# Substitutions in a minibinder against a DUF4219 domain-containing protein

The target was a DUF4219 domain-containing protein from Liliopsida.

Target sequence: MSGGKGDGAEVSGVKEGATVIQRIVREVGGGTAFPLLTKTNYSDWALLMRVKLKARGLWDAVDKGGADPQEDMMALDALVSAVPPEMVATVADKRSAKEAWDAIATMRVGDDRVKKAAAQQLRSQFDRAMFVEGESVEDFALRLNGMVTTLATLGEKVEEHTVVEKILRCVPPRLKQITLAISTLLDVQSLTVANLMGRLKTAEDAFEEPPSLLQ

Starting binder sequence: SNKFGQVTPDNFKTEGDVIEWYPIMQKLIGDERQEAIDAGEDSPEVRQKFEDTARQLKEKFQELMDWFKANQ

Folding the sequences together gives this model.
């Protein structure tokens, strides 16, 4: 339970010490604690940190540098408070809040670039994917969904209708009339991969020659 | 109002492709009808909708067959 009322006044929960004048040096911003940087949230983290530092008059120390030593130390303290434990020593060791900010950006923008490059390459593989000789529609759909799952771990979402449209576009000639019929009758934008597979199976069964026709 | 207005001869390579497509369409319409019945949506209005769809399909099929016979 936080509430440094001994050092000043603050908005906090009431308890038996409410009548005691306490110096309140609660967390700066009261209830607006700094966001914690993770490996995947740098863009959102940086946006929110900029707002919070501006609200405290500390953004110029981070953005431009050259602030007086007290403002610089307050900005650096905020940055140290907003990074995960493994980054604290690196951030705290910088000579200025500006250098600390730039170091954080460098460490996280590099990770983001690697993820984006991997995602771009996998998305290109998705776009180029075609049926392999003898591959069933079900196996092709599984292959595409594997790529979609991996893309999601890299931060890129592929909508299900995109997968459906890809399958319909890529079918081998033997399925072309079936996909035309599906596209003619059904709303492709609302079709799921599971629905598509069920309808392809149903249509394929309509054309199989019955074994009972043996002479 | 015409469910099959976007279906043209350009969607098919041969008359045989149209012949192959038509029973698939009939099966799919039947499956949609059965799904509506299973969902409890078997009103006279829904029944008429599927009858109209089947009629429009037959008209489109005839239109396509006539086109391919005239252009083959």
């Amino acid at each position: 339970m936080s509430g440094g009322k001994g050092d000043g006044a603050e908005v906090s929960g009431v308890k038996e010490g409410a009548t005691v004048i306490q110096r309140i040096v609660r967390e700066v911003g009261g209830g607006t604690a700094f966001p914690l940087l993770t490996k995947t949230n740098y863009s959102d983290w940086a946006l929110l940190m900029r707002v919070k530092l501006k609200a405290r008059g500390l953004w110029d120390a981070v953005d431009k540098g050259g602030a007086d030593p007290q403002e610089d130390m307050m900005a650096l303290d905020a940055l140290v408070s907003a990074v995960p434990p493994e980054m604290v020593a690196t951030v705290a060791d910088k000579r200025s809040a500006k250098e600390a900010w730039d170091a954080i950006a460098t460490m996280r923008v590099g990770d983001d670039r690697v993820k984006k490059a991997a995602a771009q390459q996998l998305r290109s593989q998705f776009d180029r994917a075609m049926f392999v000789e003898g591959e069933s529609v079900e196996d092709f759909a599984l292959r595409l969904n594997g790529m979609v799952t991996t893309l999601a771990t890299l931060g890129e979402k592929v909508e299900e209708h995109t997968v459906v449209e890809k399958i319909l576009r890529c079918v081998p000639p033997r399925l072309k009339q079936i996909t035309l019929a599906i596209s003619t009758l059904l709303d492709v934008q609302s079709l799921t991969v599971a629905n598509l597979m069920g309808r392809l199976k149903t249509a394929e069964d309509a054309f199989e020659e019955p074994p009972s026709l043996l002479q | 109002s015409n469910k099959f207005g976007q279906v043209t001869p350009d969607n098919f390579k041969t008359e045989g492709d149209v012949i192959e497509w038509y029973p698939i369409m009939q099966k799919l319409i039947g499956d949609e009808r059965q799904e509506a019945i299973d969902a409890g949506e078997d009103s006279p209005e829904v029944r008429q909708k599927f009858e109209d769809t089947a009629r429009q399909l037959k008209e489109k099929f005839q239109e396509l067959m006539d086109w391919f016979k005239a252009n083959q």

All structures and binding outcomes here were predicted by computation rather than measured.

## Methionine 25 to lysine

The Lys25 candidate was predicted to be a weaker binder than the starting design. Met25, in the binder's first helix, had rested against target Ala181 and Thr184, whereas the lysine variant could not be placed reliably. A charge probably suited this largely nonpolar patch poorly.

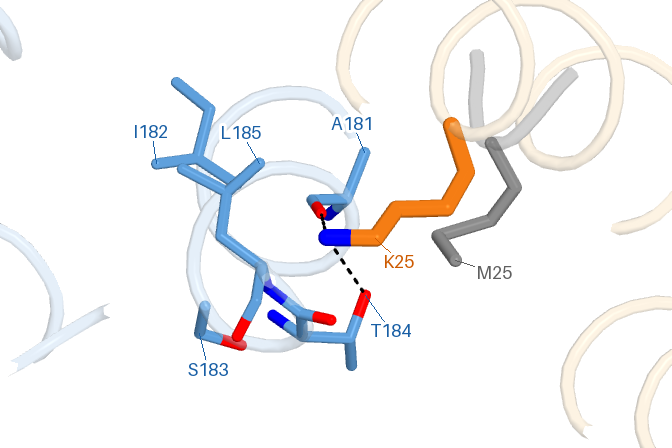
Methionine 25 to lysine near target Ala181 through Leu185, with the old side chain gray, the new one orange and target residues blue. Throughout, dashed lines are the polar contacts of just the one model drawn; the text follows the consensus of the predictions, so the two can differ.

## Glutamate 35 to aspartate

According to the model, aspartate at binder position 35 likely had no effect on binding. The shorter acid kept glutamate's salt bridge to target Arg199, and the starting design remained the incumbent.

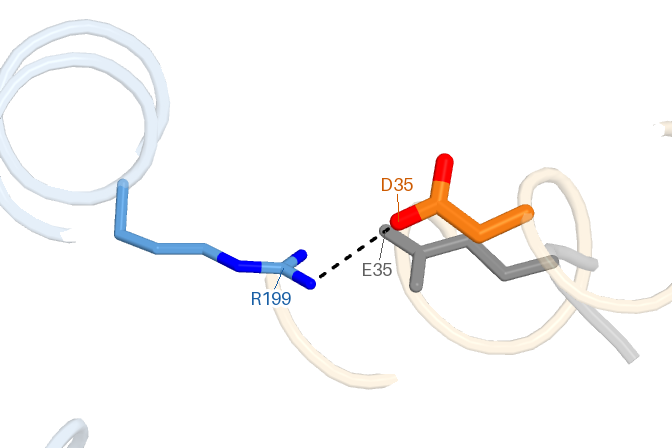
Glutamate 35 to aspartate, with target Arg199.

## Tryptophan 21 to arginine

In the model, Arg21 appeared to leave the binder worse at binding the target. Its Trp21 had covered target Leu180 and Ala181, and with arginine no dependable arrangement emerged. A flexible, charged side chain was presumably a poor replacement for a broad ring on that hydrophobic surface.

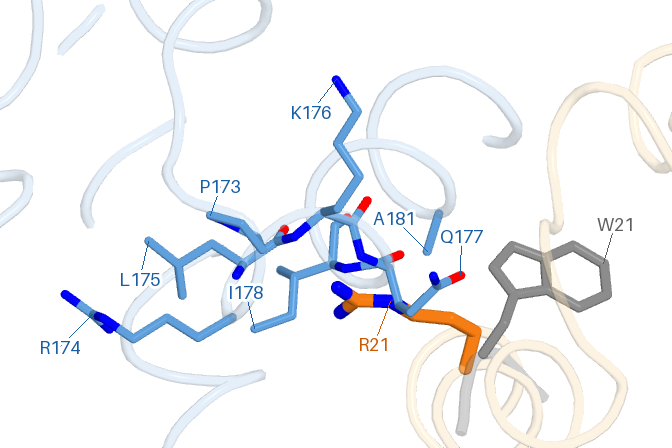
Tryptophan 21 to arginine, with the variant laid onto the earlier pose near target Pro173 through Ile178 and Ala181.

## Glutamate 20 to tyrosine

In the Tyr20 candidate, the predicted bond with the target was weaker than in the incumbent. Binder Glu20 had lain against target Gln177 and Phe207. The variant's placement was uncertain, leaving no trustworthy contacts to explain the loss.

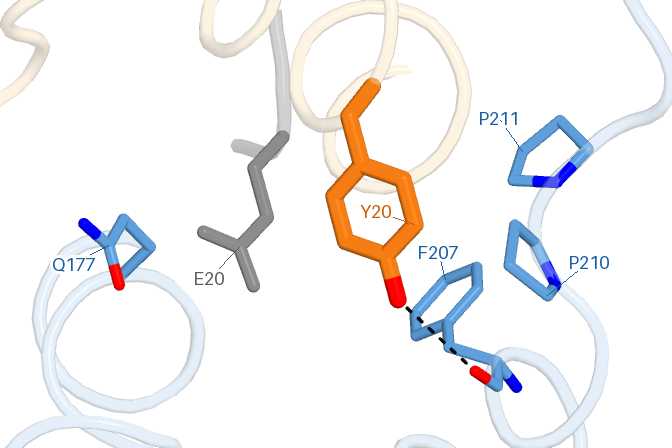
Glutamate 20 to tyrosine, with target Gln177, Phe207, Pro210 and Pro211.

## Glutamate 35 to glutamine

The Gln35 candidate was essentially no different from the incumbent in predicted binding. The neutral amide gave up the salt bridge and only grazed target Arg199, suggesting that this ion pair contributed little. Glutamate stayed.

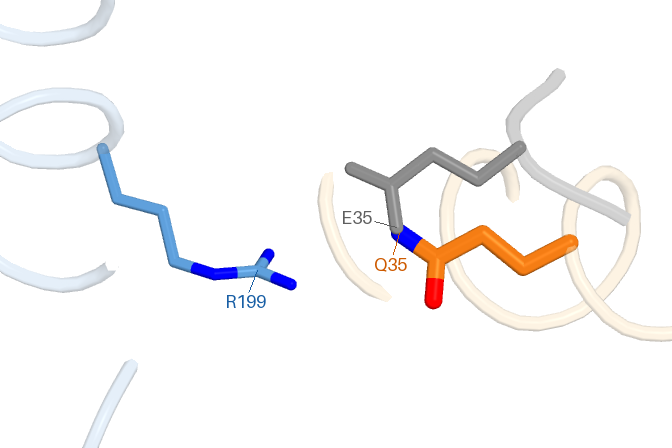
Glutamate 35 to glutamine, with target Arg199.

## Methionine 25 to tryptophan

From what the model said, tryptophan at binder position 25 likely diminished binding. Methionine's fit against target Ala181 and Thr184 gave way to a poorly defined complex. Since lysine had also fared badly, the site may have needed both nonpolar character and moderate size.

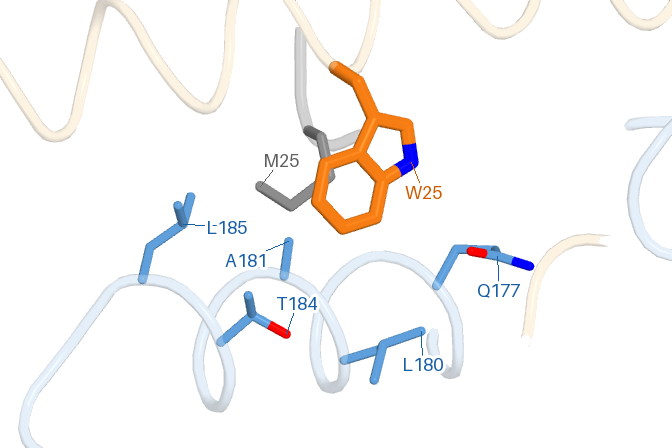
Methionine 25 to tryptophan, with target Gln177, Leu180, Ala181, Thr184 and Leu185.

## Lysine 27 to phenylalanine

In the model, Phe27 appeared to leave the binder far better at binding the target. From the binder's first helix, Lys27 had reached only target Thr202. The ring kept that contact and extended across target Ala203, Ala206 and Phe207. Alanines leave room on a helix face for a large side chain, and burying that surface beside another aromatic ring plausibly explained the gain. This candidate became the incumbent.

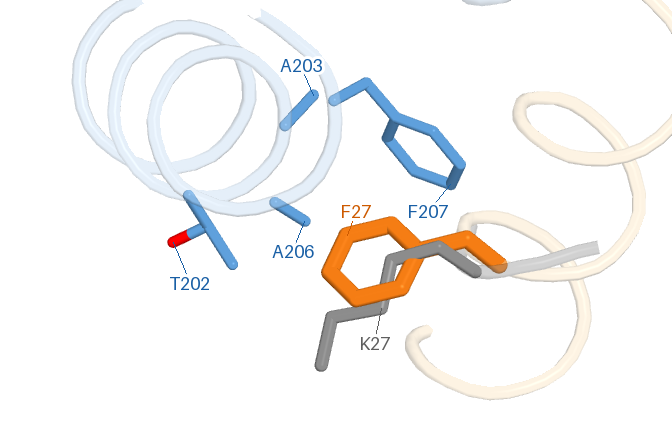
Lysine 27 to phenylalanine, with target Thr202, Ala203, Ala206 and Phe207.

## Aspartate 31 to glutamine

With Gln31, the binder's computed hold on the target was stronger than the incumbent's. Its Asp31, a helical turn beyond Phe27, had merely brushed target Arg199, while glutamine made a hydrogen bond to target Thr202. The longer side chain probably brought its amide within reach of that partner. The substitution was carried forward.

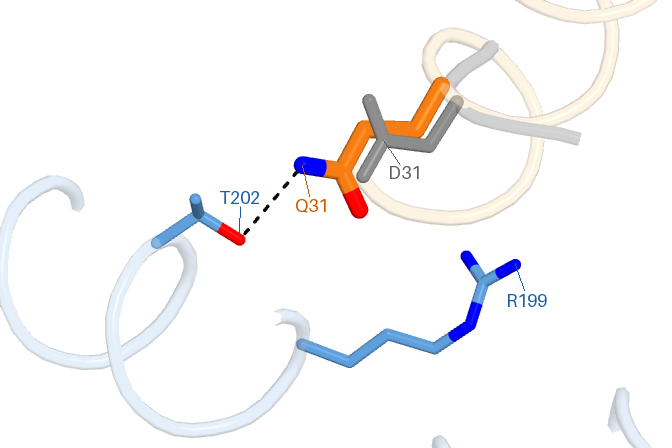
Aspartate 31 to glutamine, with target Arg199 and Thr202.

## Proline 23 to threonine

The Thr23 candidate was modelled as a weaker binder than the incumbent. Threonine met target Phe207 as proline had, but binder Gln31 lost its hydrogen bond to target Thr202. Replacing proline with a beta-branched residue may have altered how the helix lay, with consequences two turns away.

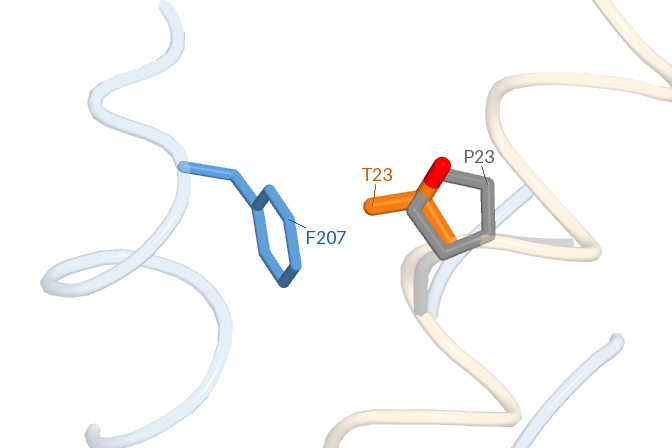
Proline 23 to threonine, with target Phe207.

## Isoleucine 24 to methionine

The model indicated that methionine at binder position 24 likely diminished binding by a large margin. Ile24 had sat centrally among target Gln177, Ile178, Ala181 and Phe207. Methionine lost the Ala181 contact, and binder Gln31 switched its hydrogen bond from target Thr202 to Arg199. Both side chains are hydrophobic, so isoleucine's compact, branched shape seemed to matter.

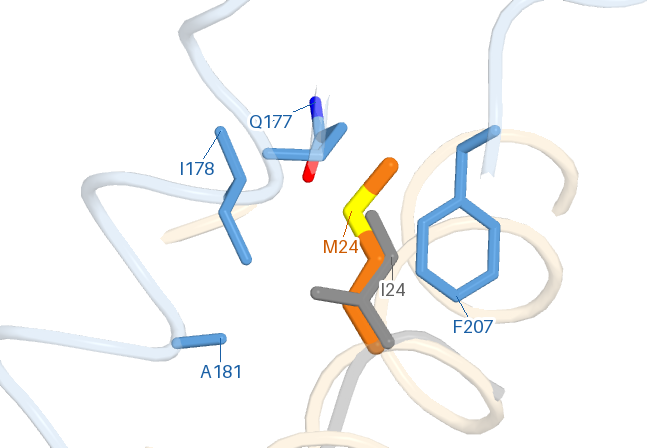
Isoleucine 24 to methionine, with target Gln177, Ile178, Ala181 and Phe207.

## Glutamate 35 to aspartate, alongside Phe27 and Gln31

In this background, Asp35 appeared to leave the modelled binder no better or worse at binding. This time the salt bridge to target Arg199 dwindled to a marginal contact, again suggesting that it was dispensable. The incumbent stood.

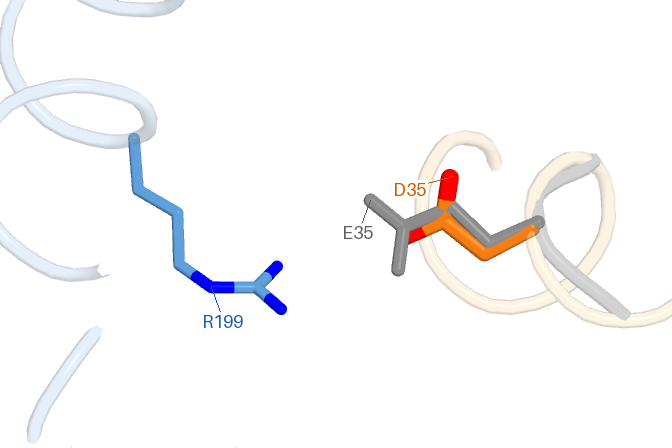
Glutamate 35 to aspartate, beside target Arg199.

## Aspartate 17 to proline

In the Pro17 candidate, the predicted association with the target was far weaker than in the incumbent. Binder Asp17 had leaned on target Gln177. Proline made no persistent contact, and binder Glu20 lost touch with Gln177 too. Proline lacks an amide hydrogen and restricts the backbone, so it may have distorted this part of the first helix.

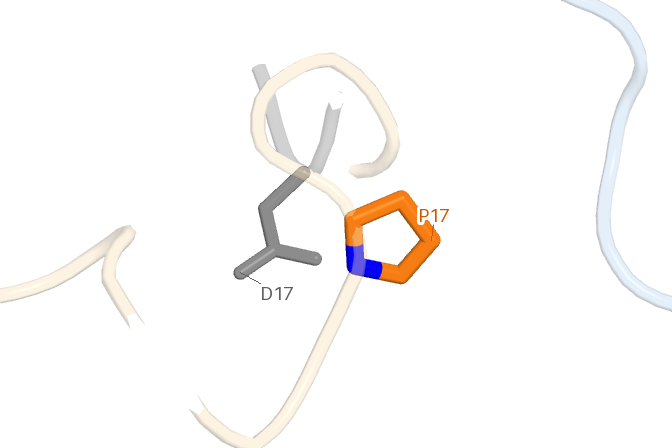
Aspartate 17 to proline, with the old binder laid onto the new pose and no target residue close enough to draw.

## Phenylalanine 4 to isoleucine, glutamate 20 to leucine and proline 23 to arginine

The candidate combining Ile4, Leu20 and Arg23 was predicted to be a stronger binder than the incumbent, and replaced it. In the binder's loop, Ile4 kept phenylalanine's contact with target Thr184 but gave up Leu185. Neighbouring binder Lys3 settled against target Thr184 and gained a backbone-to-backbone hydrogen bond with it.

On the binder's helix, Leu20 touched target Phe207 as well as Gln177, where glutamate had by then reached only Gln177. Binder Arg23 preserved proline's contact with Phe207. Either the backbone pairing or the added nonpolar cover could have helped, but no single substitution could be credited.

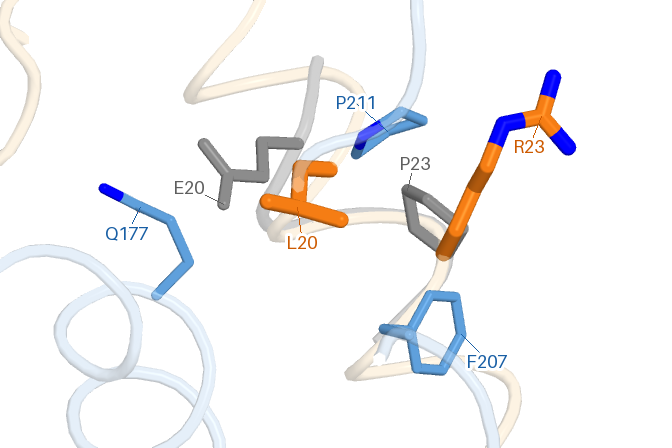
Glutamate 20 to leucine and proline 23 to arginine, with target Gln177, Phe207 and Pro211.

## Lysine 3 to arginine, glutamate 35 to isoleucine and glutamate 51 to alanine

By the model's account, Arg3, Ile35 and Ala51 together likely had no effect on binding. Binder Arg3 retained lysine's interactions with target Thr184, while binder Ile35 surrendered the salt bridge and scarcely reached target Arg199. Position 51, in the binder's second helix, had no consistent target contact before or after. None was kept.

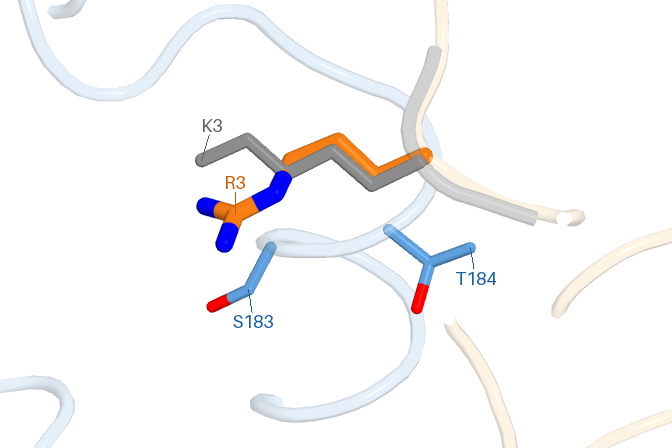
Lysine 3 to arginine, with target Ser183 and Thr184.

## Lysine 3 to arginine

Modelled alone, Arg3 appeared to leave the binder neither better nor worse at binding. Both the packing and the hydrogen bond with target Thr184 survived. That bond joined main-chain atoms, which probably explained its indifference to an exchange of long, basic side chains. Lysine was retained.

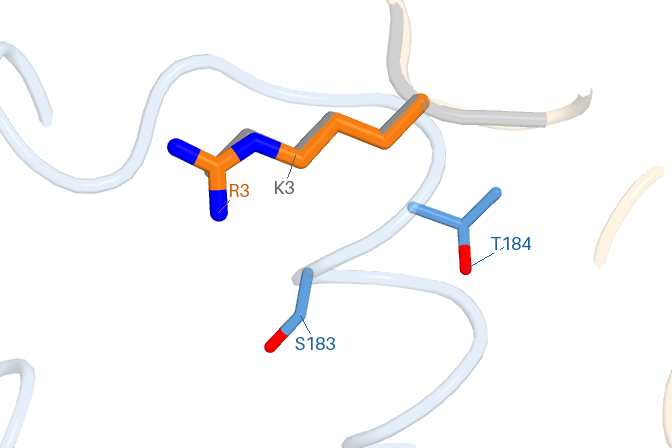
Lysine 3 to arginine, beside target Ser183 and Thr184.

## Asparagine 11 to aspartate, leucine 20 to lysine and glutamine 31 to arginine

With Asp11, Lys20 and Arg31, the binder's predicted grip was about as strong as the incumbent's. Its loop residue 11 stayed at the fringe of target Leu180. Binder Lys20 kept target Gln177 but traded Phe207 for a salt bridge with Glu208. Binder Arg31 preserved the hydrogen bond to target Thr202 and pressed against Arg199, bringing like charges together. Gains and costs may have cancelled, and the incumbent stayed.

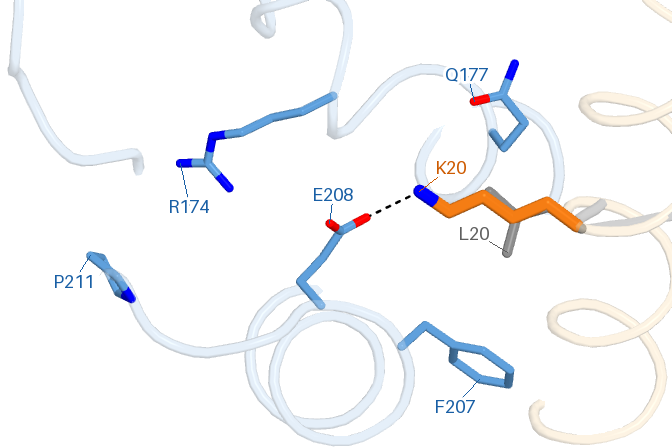
Leucine 20 to lysine, with target Arg174, Gln177, Phe207, Glu208 and Pro211.

## Leucine 20 to isoleucine, methionine 25 to phenylalanine and phenylalanine 27 to methionine

The candidate carrying Ile20, Phe25 and Met27 was computed to be a weaker binder than the incumbent. Its Ile20 kept target Gln177 but lost Phe207, while its Phe25 matched methionine's contacts with target Ala181, Thr184 and Leu185. Binder Met27 held target Ala203 and Phe207 but no longer covered Thr202 or Ala206, and binder Gln31 lost its hydrogen bond to Thr202. Thinner coverage of that region was a plausible cause, although the substitutions were not tested separately.

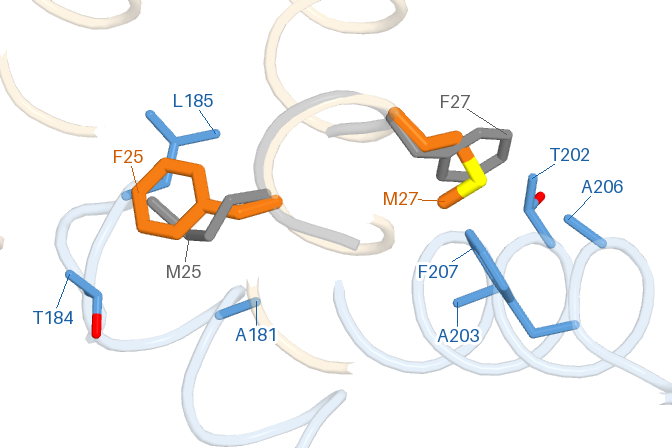
Phenylalanine 27 to methionine and methionine 25 to phenylalanine, with target Ala181, Thr184, Leu185, Thr202, Ala203, Ala206 and Phe207.

## What the target wanted from a binder

The best design of the series carried phenylalanine 4 to isoleucine, glutamate 20 to leucine, proline 23 to arginine, lysine 27 to phenylalanine and aspartate 31 to glutamine. It was predicted to bind far better than the start, with a confidently modelled interface.

Final binder sequence: SNKIGQVTPDNFKTEGDVILWYRIMQFLIGQERQEAIDAGEDSPEVRQKFEDTARQLKEKFQELMDWFKANQ

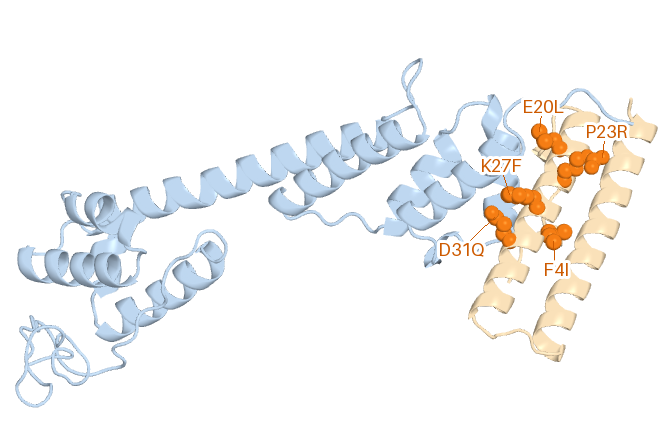
The whole final complex, with the target pale blue, the binder pale orange and side chains that differ from the start as orange spheres.

The predictions favored a binder helix with a closely fitted hydrophobic face. That meant a broad aromatic Trp21 over target Leu180 and Ala181, a branched Ile24 among target Gln177, Ile178, Ala181 and Phe207, and a moderately sized Met25 against target Ala181, Thr184 and Leu185. Binder Leu28 and Ile29 continued this face but were never varied. The largest predicted gain came from an aromatic ring at binder position 27, spanning target Thr202, Ala203, Ala206 and Phe207.

Around that core, the predictions favored binder Gln31 for its hydrogen bond to target Thr202. They also favored binder Ile4, Leu20 and Arg23 as a set, which came with backbone pairing between the binder's loop and target Thr184. Binder position 3 accepted either lysine or arginine, and position 35 did not need its salt bridge.

The binder substitutions to avoid, on these predictions, were a positive charge at 21 or 25, tryptophan at 25, tyrosine at 20, threonine at 23 and, above all, methionine at 24 or proline at 17.